# Designing a minibinder for an Alistipes DUF4919 protein

The target is a DUF4919 domain-containing protein from Alistipes.

Target sequence: MAGSDGRDSWNEATKEKRYTEAYDALNSALKKTPATPHALSDALWIARELGRTNEEVQRLEWRLYALLTWISLLGEGSEQYPAVVVNVRDEYTFMYDYMGVRKVLGQQLIRKDDGIPYDKIDIEPLDTSDSKISEVWFDVSYPFTMLASPGHWAKKLTGETLTKDTAPENEPGVPSPGE

Starting binder: MTRIEEAGLFQYFSNKFFKATDDVDLSSSKLNDLFFKSLEKYLENFKNPPPDLTPEEQIDKNVEEDVKKAIEENKKQ

Every structure and every effect on binding described here comes from computation, not from experiment.

## The binder's first two helices

When Q11F/N32A/L43E is applied to the starting binder, contact with the target should strengthen. In the first helix, Gln11 hydrogen-bonds to the backbone of target Ala35 and touches Val86. Phe11 trades that bond for broader nonpolar contact with target Ala35, Pro37, Ile71 and Val86. In the second helix, Ala32 settles against target Trp62, which Asn32 only grazes, and Glu43 hydrogen-bonds to target Trp70, where Leu43 simply packed. No one replacement can take the credit, and all three carry forward in the incumbent, the best design so far.

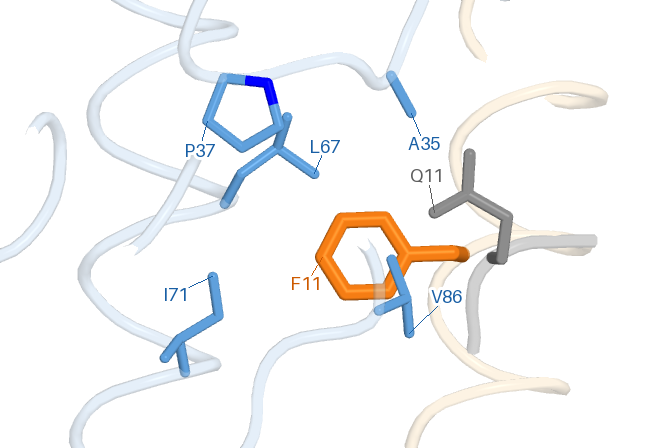
Q11F beside target Ala35, Pro37, Leu67, Ile71 and Val86, with the old side chain gray, the new one orange and target residues blue. In every panel, a dashed line is a polar contact in that particular model; a bond that most other predictions lack is treated as absent in the text.

Between the incumbent and the I4V/L26F/F35Y variant, neither is predicted to bind better. Val4 keeps target Tyr142 but loses the contact Ile4 makes with Ser141. Phe26, in a loop, only brushes target Glu55, and Tyr35 lies on target Trp62 and Ala66 just as Phe35 does. The incumbent stays.

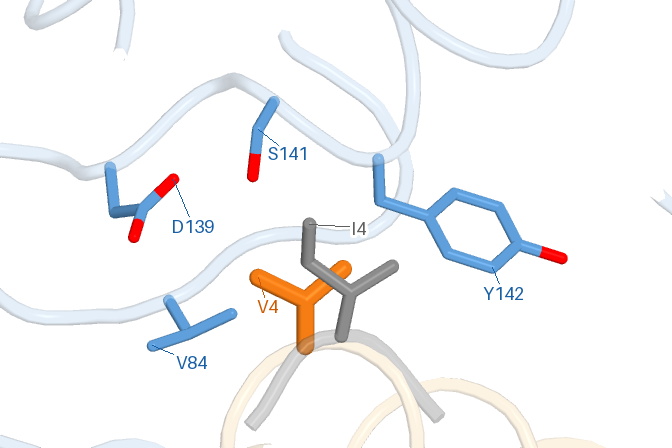
I4V with target Val84, Asp139, Ser141 and Tyr142.

The computed effect of Y42F is favorable for binding. Tyr42, in the second helix, has no steady target contact, and Phe42 barely reaches target Trp70. A salt bridge also appears between binder Glu56 and target Lys156. Removing the hydroxyl may subtly change how the binder's helices sit, but the local contacts do not explain the gain. This variant becomes the incumbent.

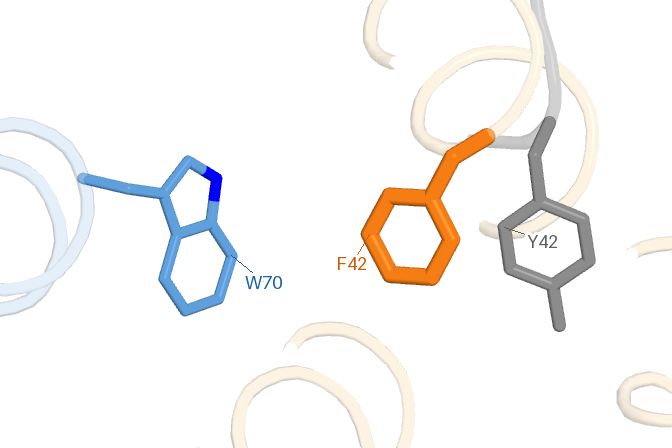
Y42F with target Trp70.

## Around target Trp62 and Trp70

With S28A, predicted binding should persist unchanged. Like the serine, this second-helix alanine rests on target Gln58, and its backbone adds a hydrogen bond to target Glu55. The hydroxyl seems dispensable, but the replacement is not kept.

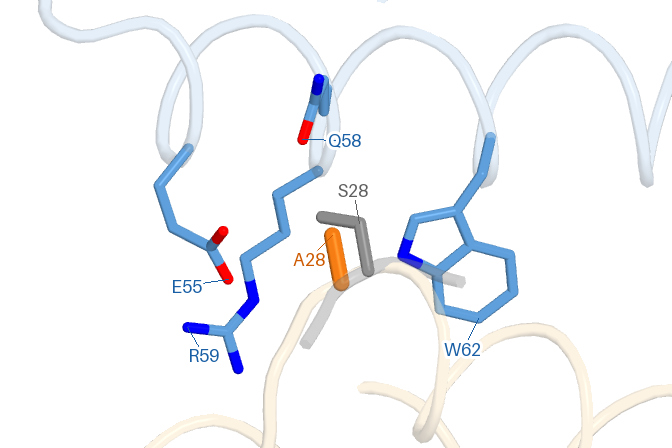
S28A with target Glu55, Gln58, Arg59 and Trp62.

Set against the incumbent, the L31V variant is modelled as an equal. The shorter side chain still meets target Trp62, although binder Phe17 loses that ring and binder Ser28 loses target Gln58. A smaller aliphatic residue apparently suffices here. Leu31 stays.

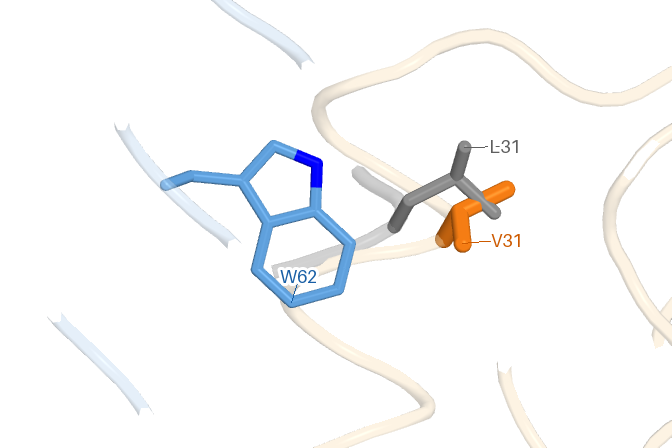
L31V with target Trp62.

For F10T, the predicted effect is unfavorable. Phe10, in the first helix, lies against target Leu67 and Trp70. Threonine still touches Trp70, and even hydrogen-bonds to it, but no longer reaches Leu67. The binder shifts, and its Phe11 comes away from target Pro37 and Ile71. A new hydrogen bond seems a poor exchange for a ring covering this hydrophobic surface, and Phe10 is retained.

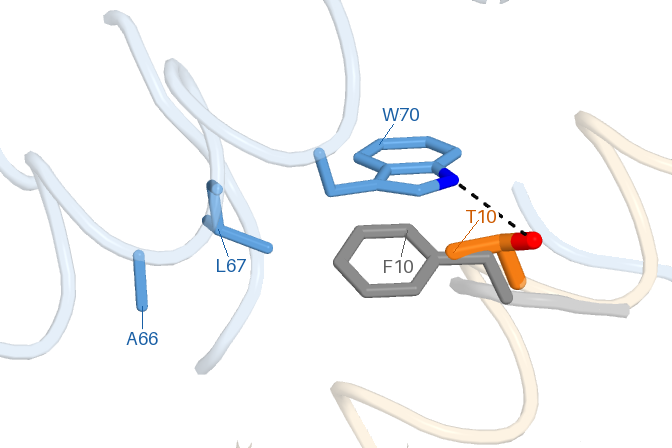
F10T with target Ala66, Leu67 and Trp70.

When F18A is applied, binding is expected to weaken sharply. Phe18, further along the first helix, nestles among target Pro34, Ala35, Trp62, Arg63 and Leu67, with its backbone hydrogen-bonded to Arg63. Alanine keeps only Pro34. Binder Asp22 also loses its salt bridge to target Arg63 and its backbone hydrogen bond to Arg59. The ring probably both fills a pocket and holds the neighboring polar contacts in place. It stays.

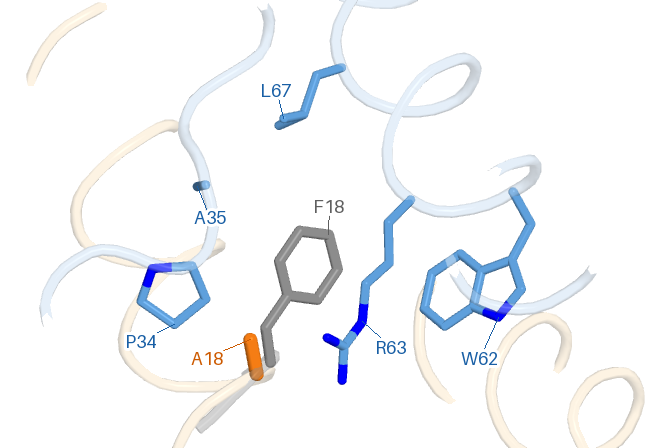
F18A with target Pro34, Ala35, Trp62, Arg63 and Leu67.

## The first helix and its neighbors

Of the incumbent and the I4V/Q58E/K69E variant, the predictions prefer neither. Val4 again keeps target Tyr142 and gives up Ser141, which suggests that the extra reach of isoleucine matters little. Binder positions 58 and 69, in the third helix, make no steady target contact before or after becoming acidic. Nothing carries forward.

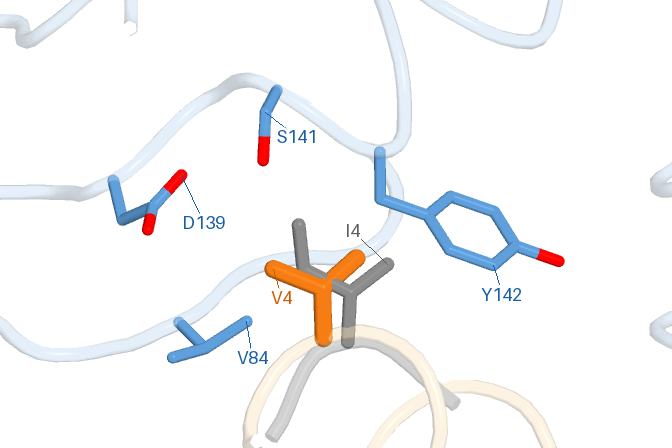
I4V with target Val84, Asp139, Ser141 and Tyr142.

The computed effect of A7L/G8E/F11Y is neutral. Ala7 touches target Trp70 and Val84, whereas Leu7 leaves Trp70 and spreads over Leu74, Val84, Val85 and Val86. Glu8 reaches much further than glycine, lying on target Tyr142 and pairing with Lys156, which binder Glu56 relinquishes. Tyr11 keeps target Ala35, Pro37 and Val86 but loses the incumbent's contacts with Leu67 and Ile71. Gains and losses may cancel, and the incumbent stands.

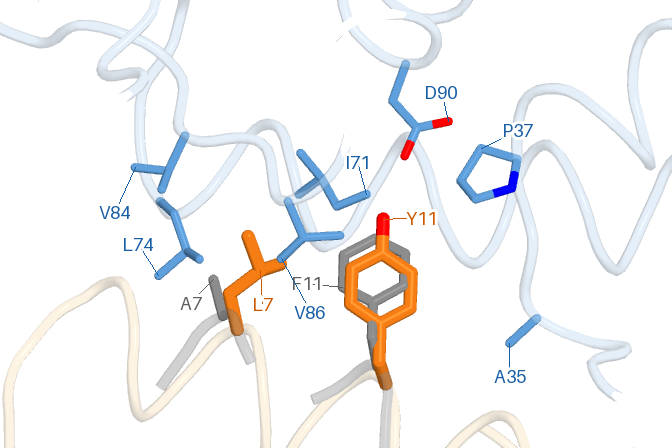
F11Y and A7L with target Ala35, Pro37, Ile71, Leu74, Val84, Val86 and Asp90.

With F35Y alone, contact with the target should remain about as strong. Either ring on the second helix covers target Trp62 and Ala66, so there seems to be room for a hydroxyl but no reward for it. The bridge from binder Glu56 to target Lys156 is among the contacts that lapse without evident cost. Phe35 remains.

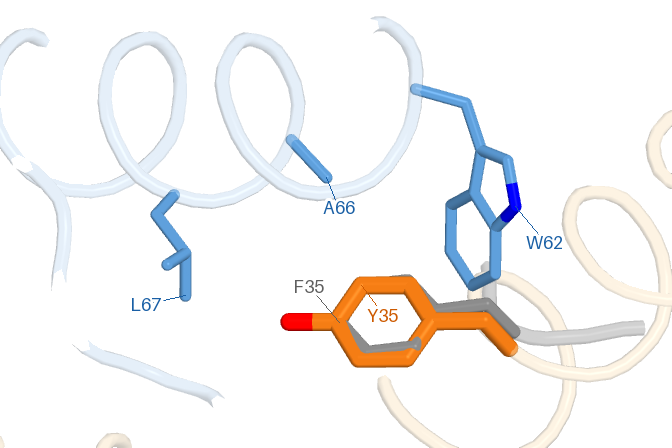
F35Y with target Trp62, Ala66 and Leu67.

Between the incumbent and the E5Q/F11Q/K19E variant, predicted binding is about level. Gln11 gives up the phenylalanine's broad hydrophobic contact and barely reaches target Val86. Glu19 stays on target Pro34 but loses the lysine's hydrogen bond to the backbone of target Lys32. Meanwhile Gln5 finds target Leu157, the binder shifts, its Arg3 pairs with target Asp139, and its Phe36 meets target Tyr65 and Thr69. These contacts may compensate, which cautions against crediting Phe11 alone for the first variant's gain. The incumbent is unchanged.

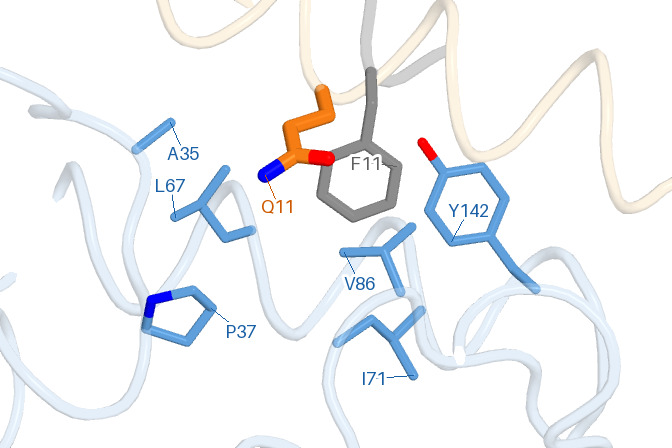
F11Q with target Ala35, Pro37, Leu67, Ile71, Val86 and Tyr142.

A7V comes out neutral for predicted binding. Valine touches the same target residues as alanine, Trp70 and Val84, so the added bulk appears to fit without engaging anything new. Ala7 stays.

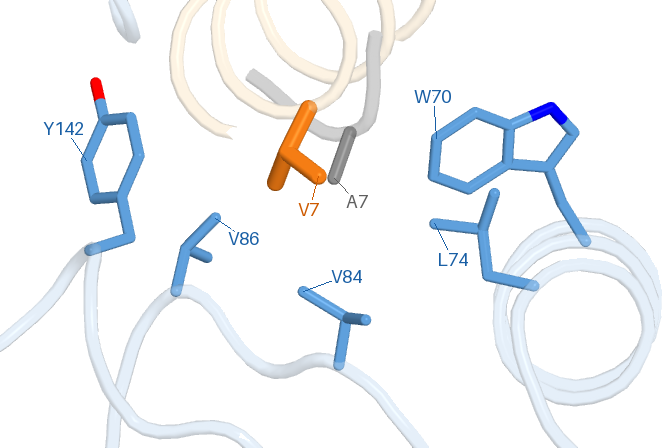
A7V with target Trp70, Leu74, Val84, Val86 and Tyr142.

When R3W/G8W/F10W is applied, modelled binding weakens greatly. Arg3 hydrogen-bonds to the backbone of target Leu74 and Pro82. Trp3 loses those bonds and instead lies against target Val84, Asp139 and Ser141. Trp8 reaches target Tyr142 and Trp153, while Trp10 keeps target Leu67 and Trp70. However, binder Phe11 loses target Ala35 and Pro37, and binder Glu6 loses Trp70. The bulky rings may keep the helix from seating, although none can be blamed individually. The variant is dropped.

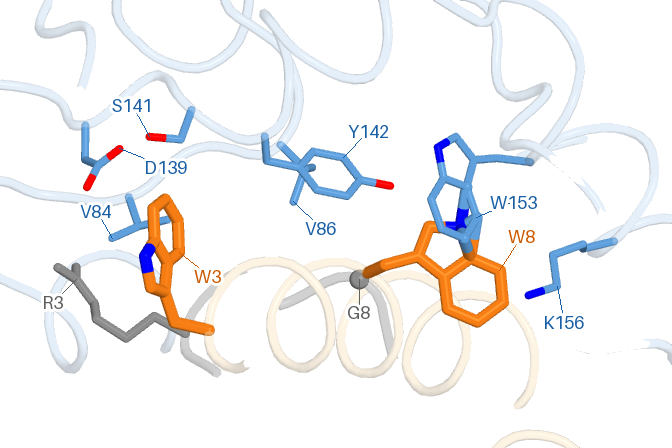
R3W and G8W with target Val84, Val86, Asp139, Ser141, Tyr142, Trp153 and Lys156.

## The second helix and its partners in the first

Of the incumbent and the L39M variant, neither is expected to be the better binder. Methionine rests on target Trp70 as leucine does, and either nonpolar chain seems to suit the face of the indole. Leu39 is kept.

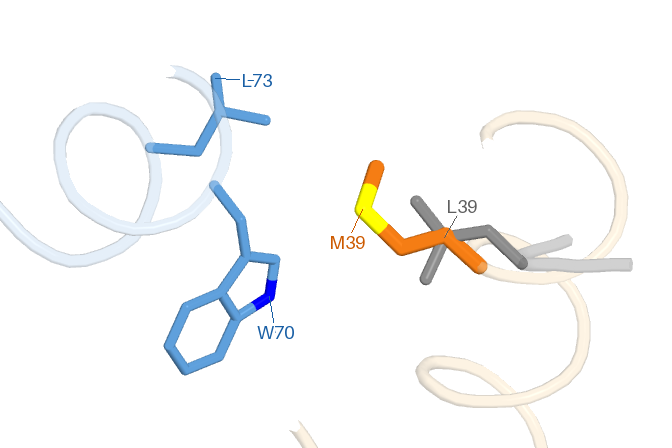
L39M with target Trp70 and Leu73.

The predicted effect of F36I is neutral. Phe36 touches target Ala66, while isoleucine makes no steady contact. Elsewhere, hydrogen bonds appear from binder Thr21 to target Arg59 and from binder Ser28 to target Glu55. The ring is probably peripheral, or these bonds offset its loss. The incumbent holds.

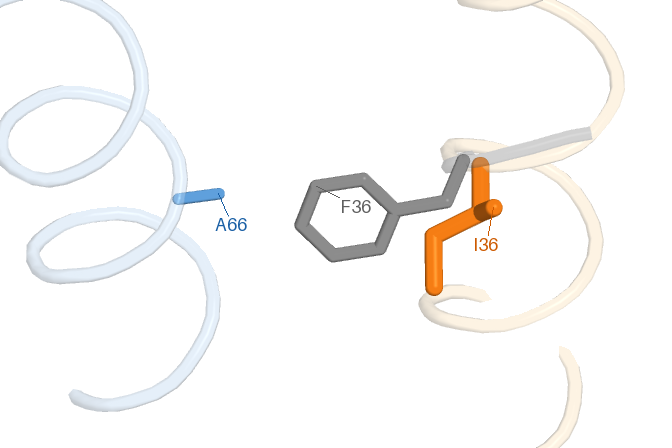
F36I with target Ala66.

With R3F/F10T/F17L, binding should weaken severely. Phe3 cannot make the arginine's hydrogen bonds and only skims target Leu74 and Val84. Thr10 again hydrogen-bonds to target Trp70 while losing Leu67, Leu17 falls short of the target Trp62 ring that Phe17 touches, and the binder shifts. The predicted loss exceeds that of F10T alone, implicating position 3, position 17 or both. None of these replacements is kept.

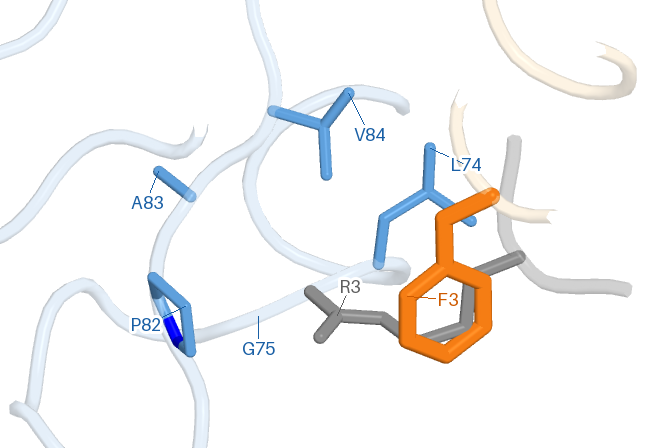
R3F with target Leu74, Gly75, Pro82, Ala83 and Val84.

Between the incumbent and the E6Q/S28G/E43Y variant, the better predicted binder is the incumbent. Gln6 keeps target Trp70 and adds Leu74, but Tyr43 merely leans on Trp70, where Glu43 hydrogen-bonds. Gly28 leaves target Gln58 and scarcely reaches Trp62. The binder shifts, and its Asp22 loses the backbone bond to target Arg59. The lost hydrogen bonds or glycine's tendency to loosen a helix could be responsible, but this variant cannot separate them.

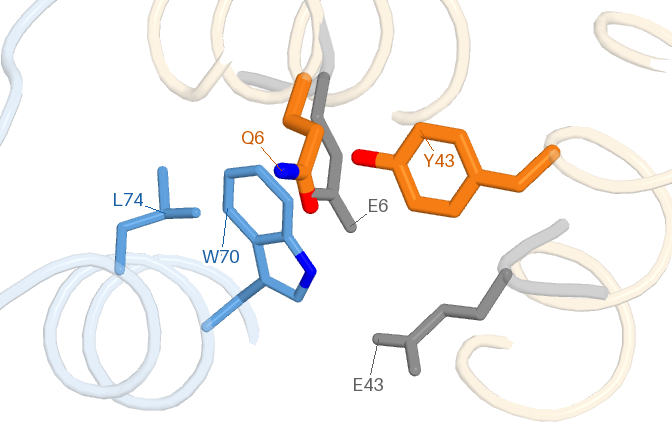
E6Q and E43Y with target Trp70 and Leu74.

The computed effect of G8E/S14K/E43M is strongly unfavorable. No reliable bound arrangement emerges, so there are no new contacts to read. In the incumbent, Ser14 lies just within reach of target Ala35 and Leu67, where a long, charged lysine could be hard to accommodate. Methionine is also a poor substitute for the Glu43 hydrogen bond to target Trp70. Because G8E was tolerated in another combination, suspicion falls mainly on these two replacements. The incumbent stays.

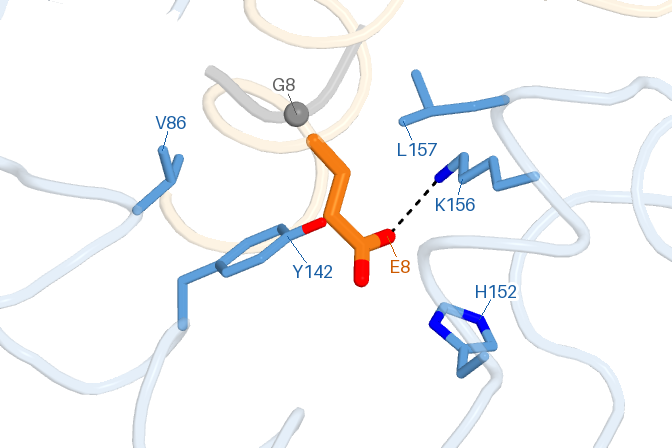
G8E with target Val86, Tyr142, His152, Lys156 and Leu157.

## What the target wants from a binder

The best design overall carries Q11F/N32A/Y42F/L43E. It is predicted to bind better than the start, with a confidently modelled interface.

Final binder: MTRIEEAGLFFYFSNKFFKATDDVDLSSSKLADLFFKSLEKFEENFKNPPPDLTPEEQIDKNVEEDVKKAIEENKKQ

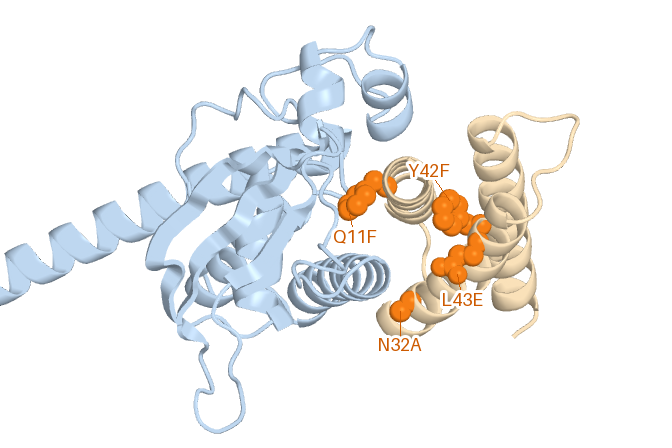
The whole final complex, with the target pale blue, the binder pale orange and side chains that differ from the start as orange spheres.

The predictions favor a hydrophobic face on the binder's first helix. The clearest needs are Phe18, in the pocket by target Trp62, Arg63 and Leu67, and Phe10, across target Leu67 and Trp70. Phe11 extends this face, although tyrosine and glutamine are tolerated in combinations. On the second helix, nonpolar residues at 31, 35 and 39 cover target Trp62 and Trp70 with some latitude in shape, and phenylalanine is preferred to tyrosine at 42.

Around this core, the predictions support keeping Arg3 against the target backbone, Asp22 paired with target Arg63, and Glu43 hydrogen-bonded to target Trp70, though no variant tests any of them alone. Binder positions 4, 7 and 36 accept modest changes among nonpolar residues.

Above all, the predictions argue against small side chains at binder positions 10 and 18. More tentatively, they disfavor crowding the start of the first helix with tryptophans, placing a long charged residue at 14, or putting glycine at 28.